Designing a small binder for a bacterial mobilisation domain

How can a small protein cover a row of greasy helical side chains while accommodating the charges around them? That is the problem posed by this site on a bacterial mobilisation domain-containing protein, where leucines and isoleucines lie among lysines, arginines and acidic residues.

Target sequence: MKKIQDKPGGRPAKKRTEKQKKVVSTKLTELQYYAIRKRAGEAGVRISEYVRQAVISAEVIPRLNRQDADAIRKLVGEANNINQLAHRANAGGFALVAVELVKLKDRIVEIINHLSDDWKNKKRKRF

Starting binder, a 90-residue helical miniprotein: MTFEEALKKINDPNSSLEEAIEAIETIPELVRKNPEIKKEAREIYDANAEEVDRRFEEALEGNVPVEEAKRIAIKALFYILLKVLLLLPQ

Predicted structure:
């Protein structure tokens, strides 16, 4: 009976899939580091645990790829083609229609710009 | 307002420009909040965008009366906004 379990109720070892053995590293600016250190302190955890929890729970915001960004710029350009229509309406004696068309176009372009800015702002709030 | 109510107002030839703008302004939030509405918006865009673009080109060429051109422009700008909403993440 010499090799029987010496410690009843001992803590079981983690399985291979549960061990924390993989390392991911990156570099931060001083401001980024101080921000993370402050947040870890506010959460009452070590900085390494804060980073681990944040990374596991985070969603990477998909980058707007170059093709889609170019498509949005082209669409704004197409919206601005309304200026040609407004010019024709004004030249034809429909000045009120011309003003209304420019107001509509300006509003749509403003909405598109706000949508782009809101997406960038959500990205900046992560990590 | 609901997505269906906004679409009806945008497509209504009797709506004022301000009523159309107000309806268009509700669309981004509706699409972003609800995946089913985004799916519906994509289906509407795919079904109609080519005709909307064709009509817009006709208006730019001066081939339609001014009041018809105004309605064409409202729809064209709305479909431009729809495409932006479909391209943006989330």
């Amino acid at each position: 009976m010499k090799k029987i379990q010496d410690k009843p109720g001992g803590r079981p070892a983690k399985k291979r899939t549960e061990k924390q053995k993989k390392v991911v590293s990156t570099k931060l600016t001083e401001l980024q580091y101080y921000a993370i250190r402050k947040r870890a302190g506010e959460a009452g955890v070590r900085i390494s645990e804060y980073v681990r929890q944040a990374v596991i729970s985070a969603e990477v915001i998909p980058r707007l790829n170059r093709q889609d960004a170019d498509a949005i710029r082209k669409l704004v350009g197409e919206a601005n083609n309304i200026n040609q229509l407004a010019h024709r309406a004004n030249a034809g004696g429909f000045a009120l229609v011309a003003v209304e068309l420019v107001k509509l176009k300006d509003r749509i372009v403003e909405i598109i710009n706000h949508l782009s800015d809101d997406w960038k702002n959500k990205k900046r709030k992560r990590f | 307002m609901t997505f269906e109510e906004a679409l009806k107002k945008i497509n209504d030839p009797n709506s004022s420009l301000e009523e159309a703008i107000e309806a268009i302004e509700t669309i981004p939030e509706l699409v972003r909040k609800n995946p089913e509405i985004k799916k519906e918006a994509r289906e509407i865009y795919d079904a109609n965008a080519e005709e909307v673009d064709r009509r817009f080109e006709e208006a730019l060429e001066g081939n339609v009366p001014v009041e018809e051109a105004k309605r064409i422009a409202i729809k064209a700008l709305f479909y431009i906004l729809l495409k932006v909403l479909l391209l943006l993440p989330q």

Every structure and outcome here is a computed prediction, untested by experiment. Each mutant makes one change to the baseline, meaning the best design so far.

Is A73→G, in binder helix 4, affinity-enhancing, affinity-reducing or neutral? Prediction: strongly affinity-reducing. Alanine grazes target I82, L85, L101 and L104. Glycine loses L104, and packing against target V97, I108 and I111 disappears elsewhere. Its flexibility may unsettle the helix.

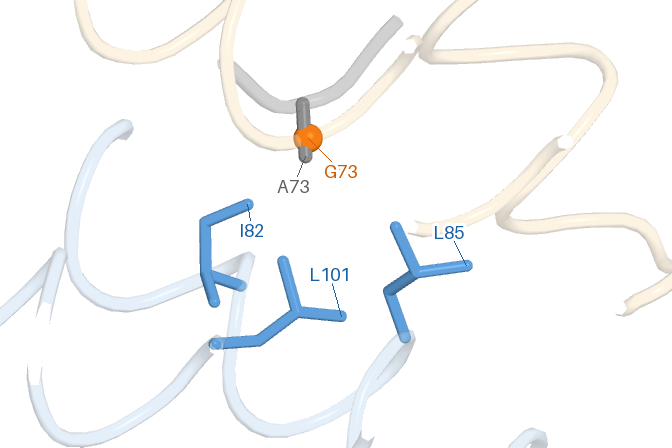
A73→G beside target I82, L85 and L101, with the old side chain gray, the new one orange and target residues blue. These views use one predicted model apiece and draw its polar contacts as dashes; a bond that most other predictions lack is treated as absent in the text.

If you try Q90→E at the binder's C-terminus, what do you anticipate? Prediction: a large decline. Glutamine brushes target K122, but glutamate finds no lasting partner despite its opposite charge. Elsewhere, binder K70 loses its salt bridge to target E100, and contacts with target I72 and I111 drop away. The local chemistry does not explain these wider losses.

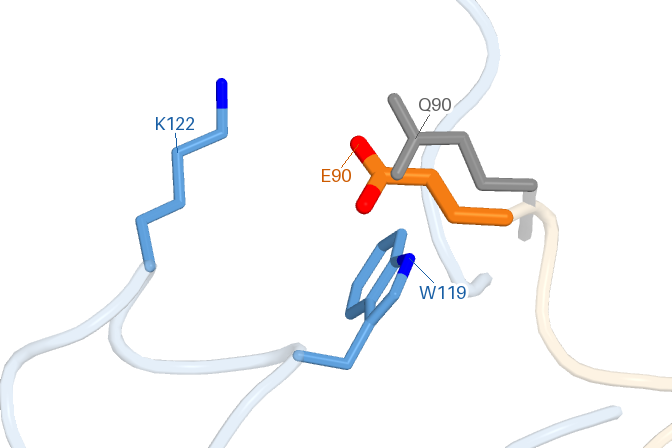
Q90→E with target W119 and K122.

Is K83→M, in binder helix 4, deleterious to binding? Prediction: yes, severely. Lysine rests against target L75, while the mutant cannot be placed reliably on the target. Methionine could offer similar nonpolar contact, so the lost charge may matter, though no salt bridge points to why.

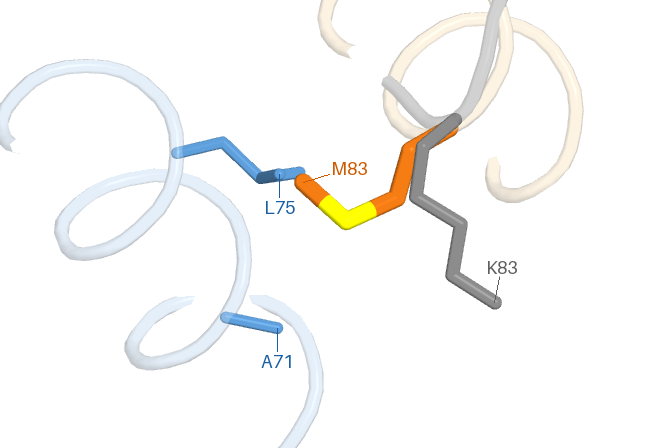
K83→M overlaid on the earlier pose, with target A71 and L75.

How would you classify P89→K, in the binder's tail? Prediction: strongly affinity-reducing. Proline nestles against target P62 and W119; with lysine, the binding position becomes uncertain. A rigid, nonpolar ring probably suits these neighbors better than a flexible, charged chain.

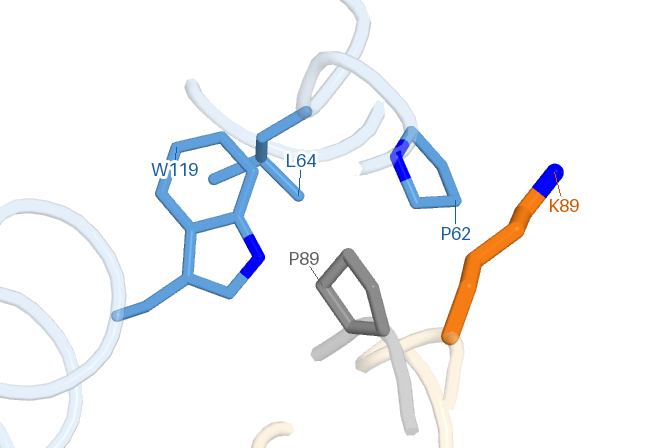
P89→K overlaid on the earlier pose, with target P62, L64 and W119.

What would you expect from L77→Y, in binder helix 4? Prediction: a steep decline. Leucine sits among target A79, I82, L104, K105 and I108, and tyrosine yields no dependable complex. Its ring and hydroxyl may be too bulky and polar for this hollow.

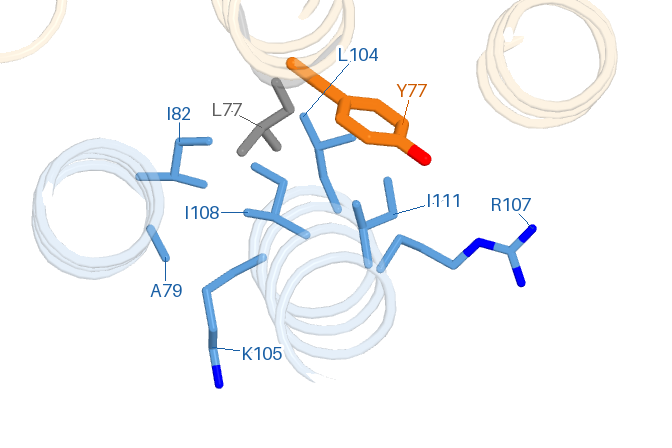
L77→Y with target A79, I82, L104, K105 and I108.

Does A73→F, in binder helix 4, harm binding? Prediction: yes, greatly. Alanine's light contacts with target I82, L85, L101 and L104 might suggest spare room, yet phenylalanine leaves the docking unresolved. The gap is probably too narrow for a ring.

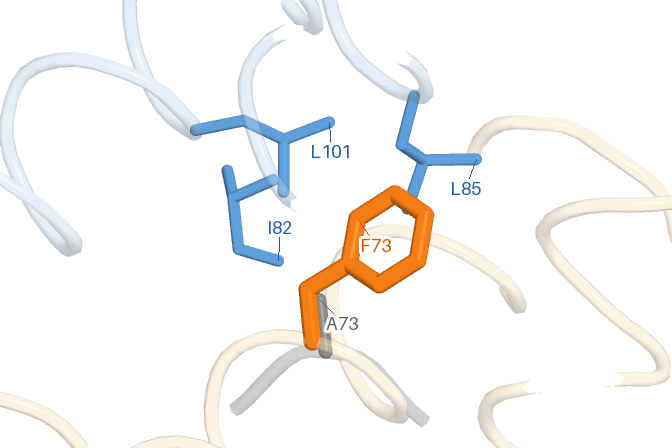
A73→F overlaid on the earlier pose, with target I82, L85 and L101.

Does I80→L, in binder helix 4, raise affinity, lower it or leave it alone? Prediction: it lowers it sharply. Isoleucine lies against target L75, E78 and A79, whereas leucine gives no trustworthy arrangement. The two are isomers, so the position of the branch may be what matters.

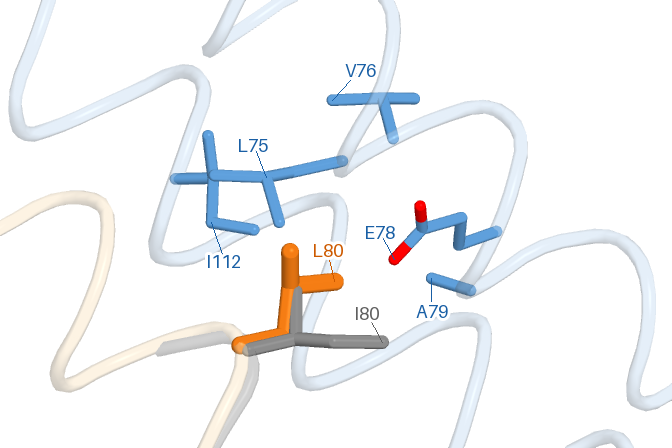
I80→L overlaid on the earlier pose, with target L75, E78 and A79.

If you try A73→I, in binder helix 4, what follows? Prediction: a large decline. Alanine's light touch on target I82, L85, L101 and L104 gives way to an uncertain fit. With glycine and phenylalanine also faring badly, this position seems to need something both small and helix-friendly.

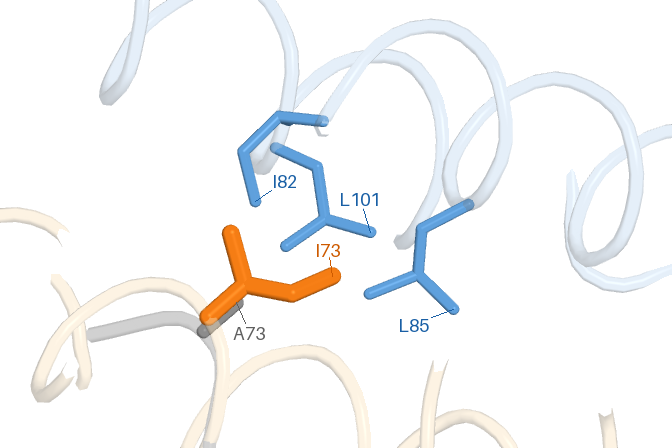
A73→I overlaid on the earlier pose, with target I82, L85 and L101.

Is L81→F, in binder helix 4, deleterious? Prediction: yes, markedly. Leucine meets target I111, but the phenylalanine mutant has no well-defined placement. Both are hydrophobic, which suggests a problem of size or shape.

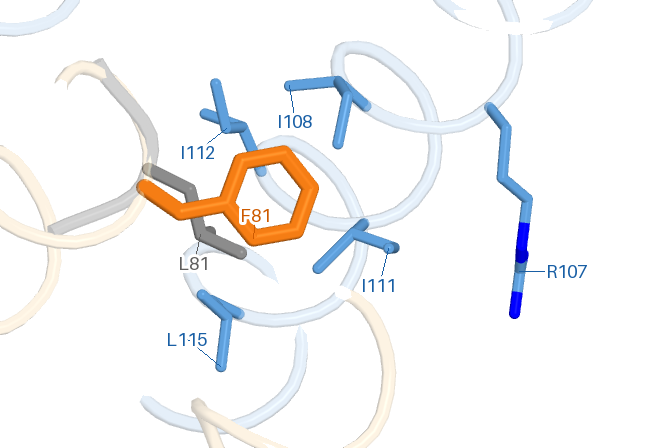
L81→F overlaid on the earlier pose, with target I108, I111 and L115.

How would you classify L88→M, in the binder's tail? Prediction: affinity-enhancing. Leucine contacts target I72 and L115; methionine keeps L115 and trades I72 for W119. Its longer, flexible chain and polarizable sulfur plausibly suit the tryptophan ring. This mutant becomes the baseline.

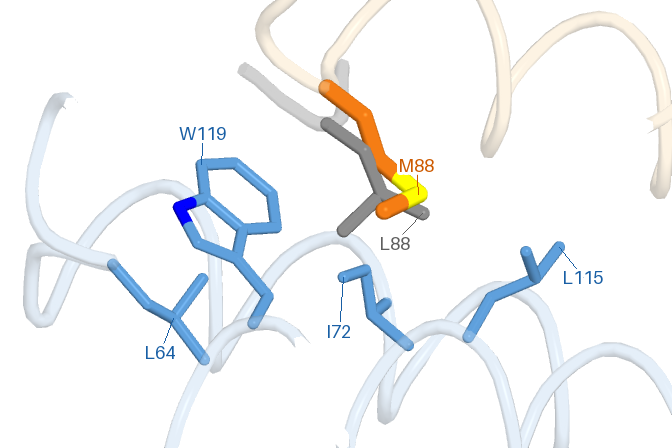
L88→M with target I72, L115 and W119.

What do you anticipate from F56→Y, in binder helix 3? Prediction: a large decline. Phenylalanine leans on target N81 and I82, and adding a hydroxyl leaves no reliable complex. That group may crowd the site or be buried without a hydrogen-bond partner.

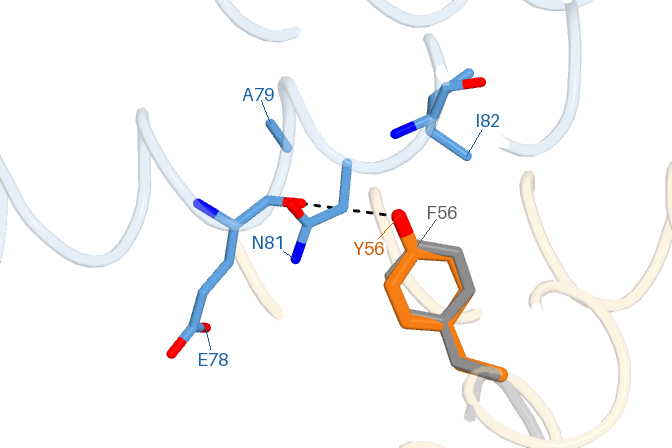
F56→Y with target E78, N81 and I82.

Is L87→D, in binder helix 4, harmful to binding? Prediction: yes, severely. Leucine skims target D68, A71, I72, L75 and W119, while the aspartate mutant cannot be docked with confidence. A negative charge is probably unwelcome on a mostly nonpolar patch beside another aspartate.

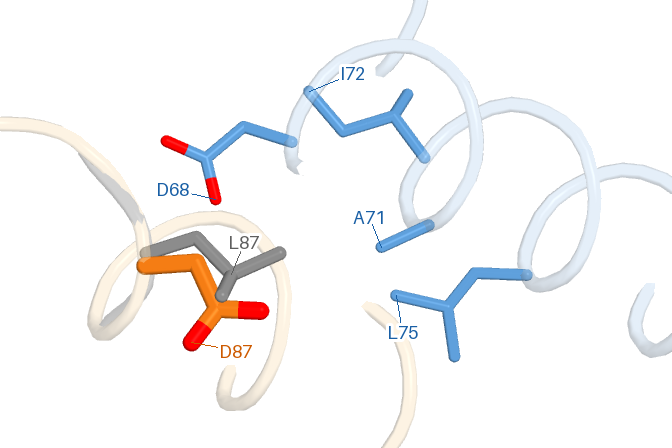
L87→D overlaid on the earlier pose, with target D68, A71, I72 and L75.

Is R32→E, in binder helix 2, affinity-enhancing, affinity-reducing or neutral? Prediction: strongly affinity-reducing. Arginine only grazes target L115, and in the starting design it lies near the like charge of target K122. Even so, reversing the charge leaves the binding position in doubt. These contacts do not account for the result.

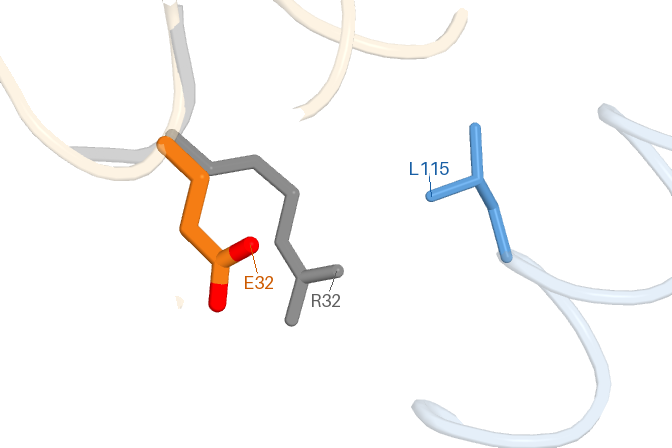
R32→E overlaid on the earlier pose, with target L115.

If you try L77→K, in binder helix 4, how does binding respond? Prediction: a steep decline. Leucine's seat among target A79, I82, L104, K105 and I108 is replaced by no dependable arrangement. Lysine would bring charge into a greasy hollow beside another lysine. Together with tyrosine, it suggests a need for a compact, nonpolar side chain.

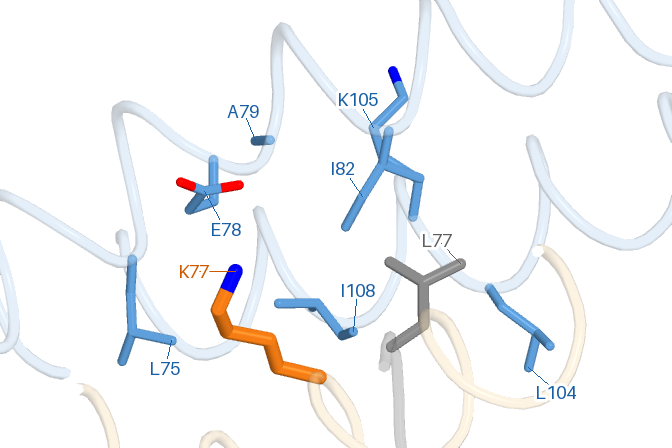
L77→K with target A79, I82, L104, K105 and I108.

Is I24→L, in binder helix 2, deleterious? Prediction: yes, greatly. Isoleucine presses against target I108, and leucine leaves the docking unresolved. As at binder position 80, branching may matter, either at the interface or within the binder's own core.

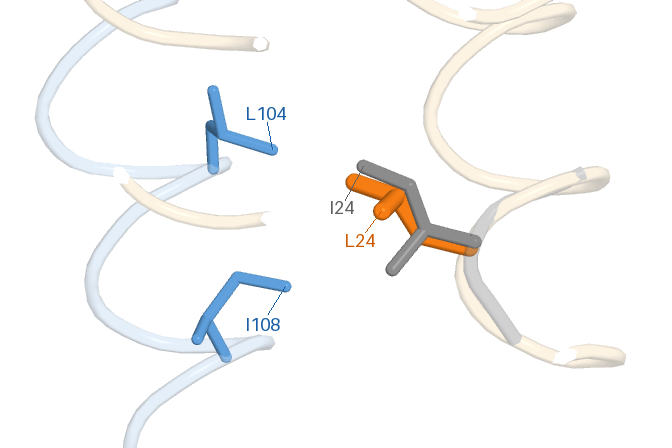
I24→L overlaid on the earlier pose, with target L104 and I108.

How would you classify F56→S, in binder helix 3? Prediction: strongly affinity-reducing. Serine removes the ring that covers target N81 and I82, and no convincing complex emerges. Since tyrosine also fares badly, the site seems to favor a large side chain without a polar tip.

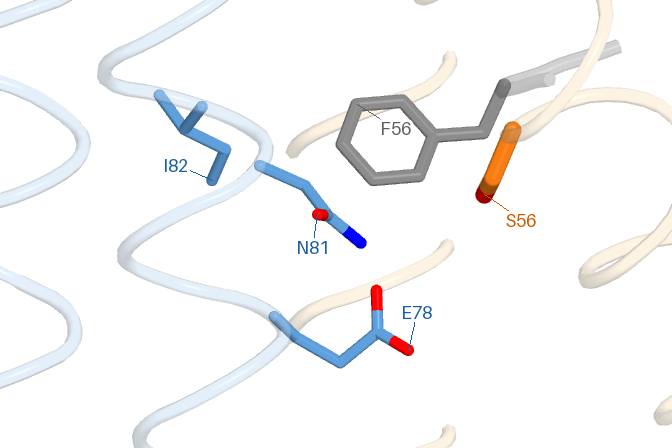
F56→S with target E78, N81 and I82.

What would you expect from I21→Q, in binder helix 2? Prediction: an improvement. Isoleucine contacts target L104; glutamine keeps that contact and also reaches R107. Elsewhere, binder L17 gains target L101, while binder I74 loses target L104. A nonpolar stem with a polar tip plausibly suits this border between greasy and charged surface. The change is kept.

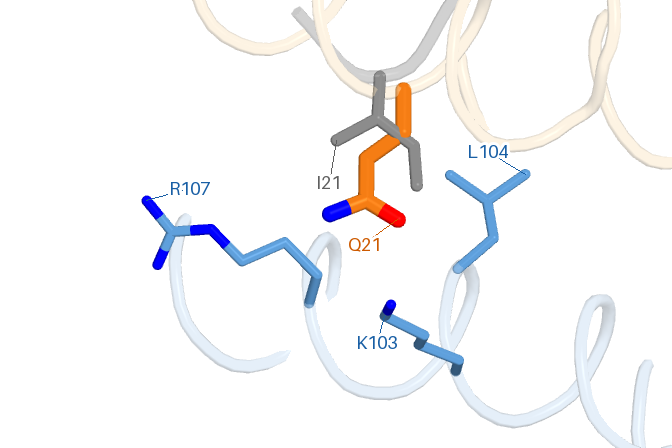
I21→Q with target K103, L104 and R107.

The best design overall carries L88→M and I21→Q. It has a confidently modelled interface and is predicted to bind far better than the starting binder.

Final sequence: MTFEEALKKINDPNSSLEEAQEAIETIPELVRKNPEIKKEAREIYDANAEEVDRRFEEALEGNVPVEEAKRIAIKALFYILLKVLLLMPQ

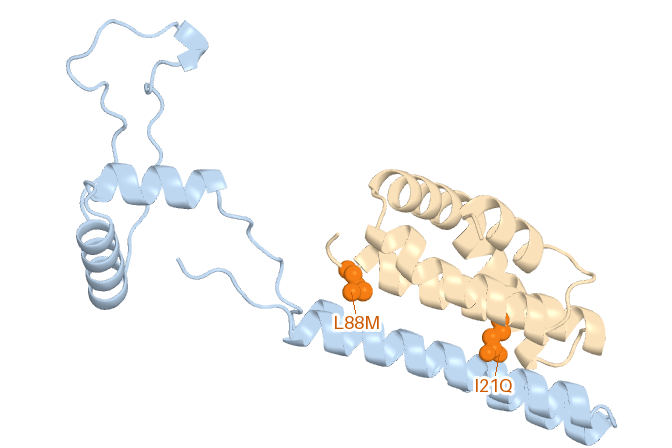
The whole final complex, with the target pale blue, the binder pale orange and the changed side chains as orange spheres.

What does this target want from a binder? The predictions favor a closely fitted nonpolar center. Binder L77 lies among target A79, I82, L104 and K105, I80 and V84 cover target L75, and I24 meets target I108. Binder position 73 does best as alanine and position 81 as leucine. At one end of the site, binder F56 and L60 cover target N81 and L85. At the other, binder L87, M88 and P89 gather around target W119, where nonpolar side chains are favored.

Along the rim, the predictions favor long polar or charged side chains. In the final model, binder Q21 contacts target R107, binder E25 forms a salt bridge with that arginine, and binder R32 forms another with target D118. Binder K83 also does better than methionine beside target L75.

The predictions argue against extra bulk in the center, glycine at binder position 73, hydroxyls at 56, and new charges at 77, 87, 89 or 90. They also warn against treating leucine and isoleucine as interchangeable, or assuming that a lightly touching residue is free to change.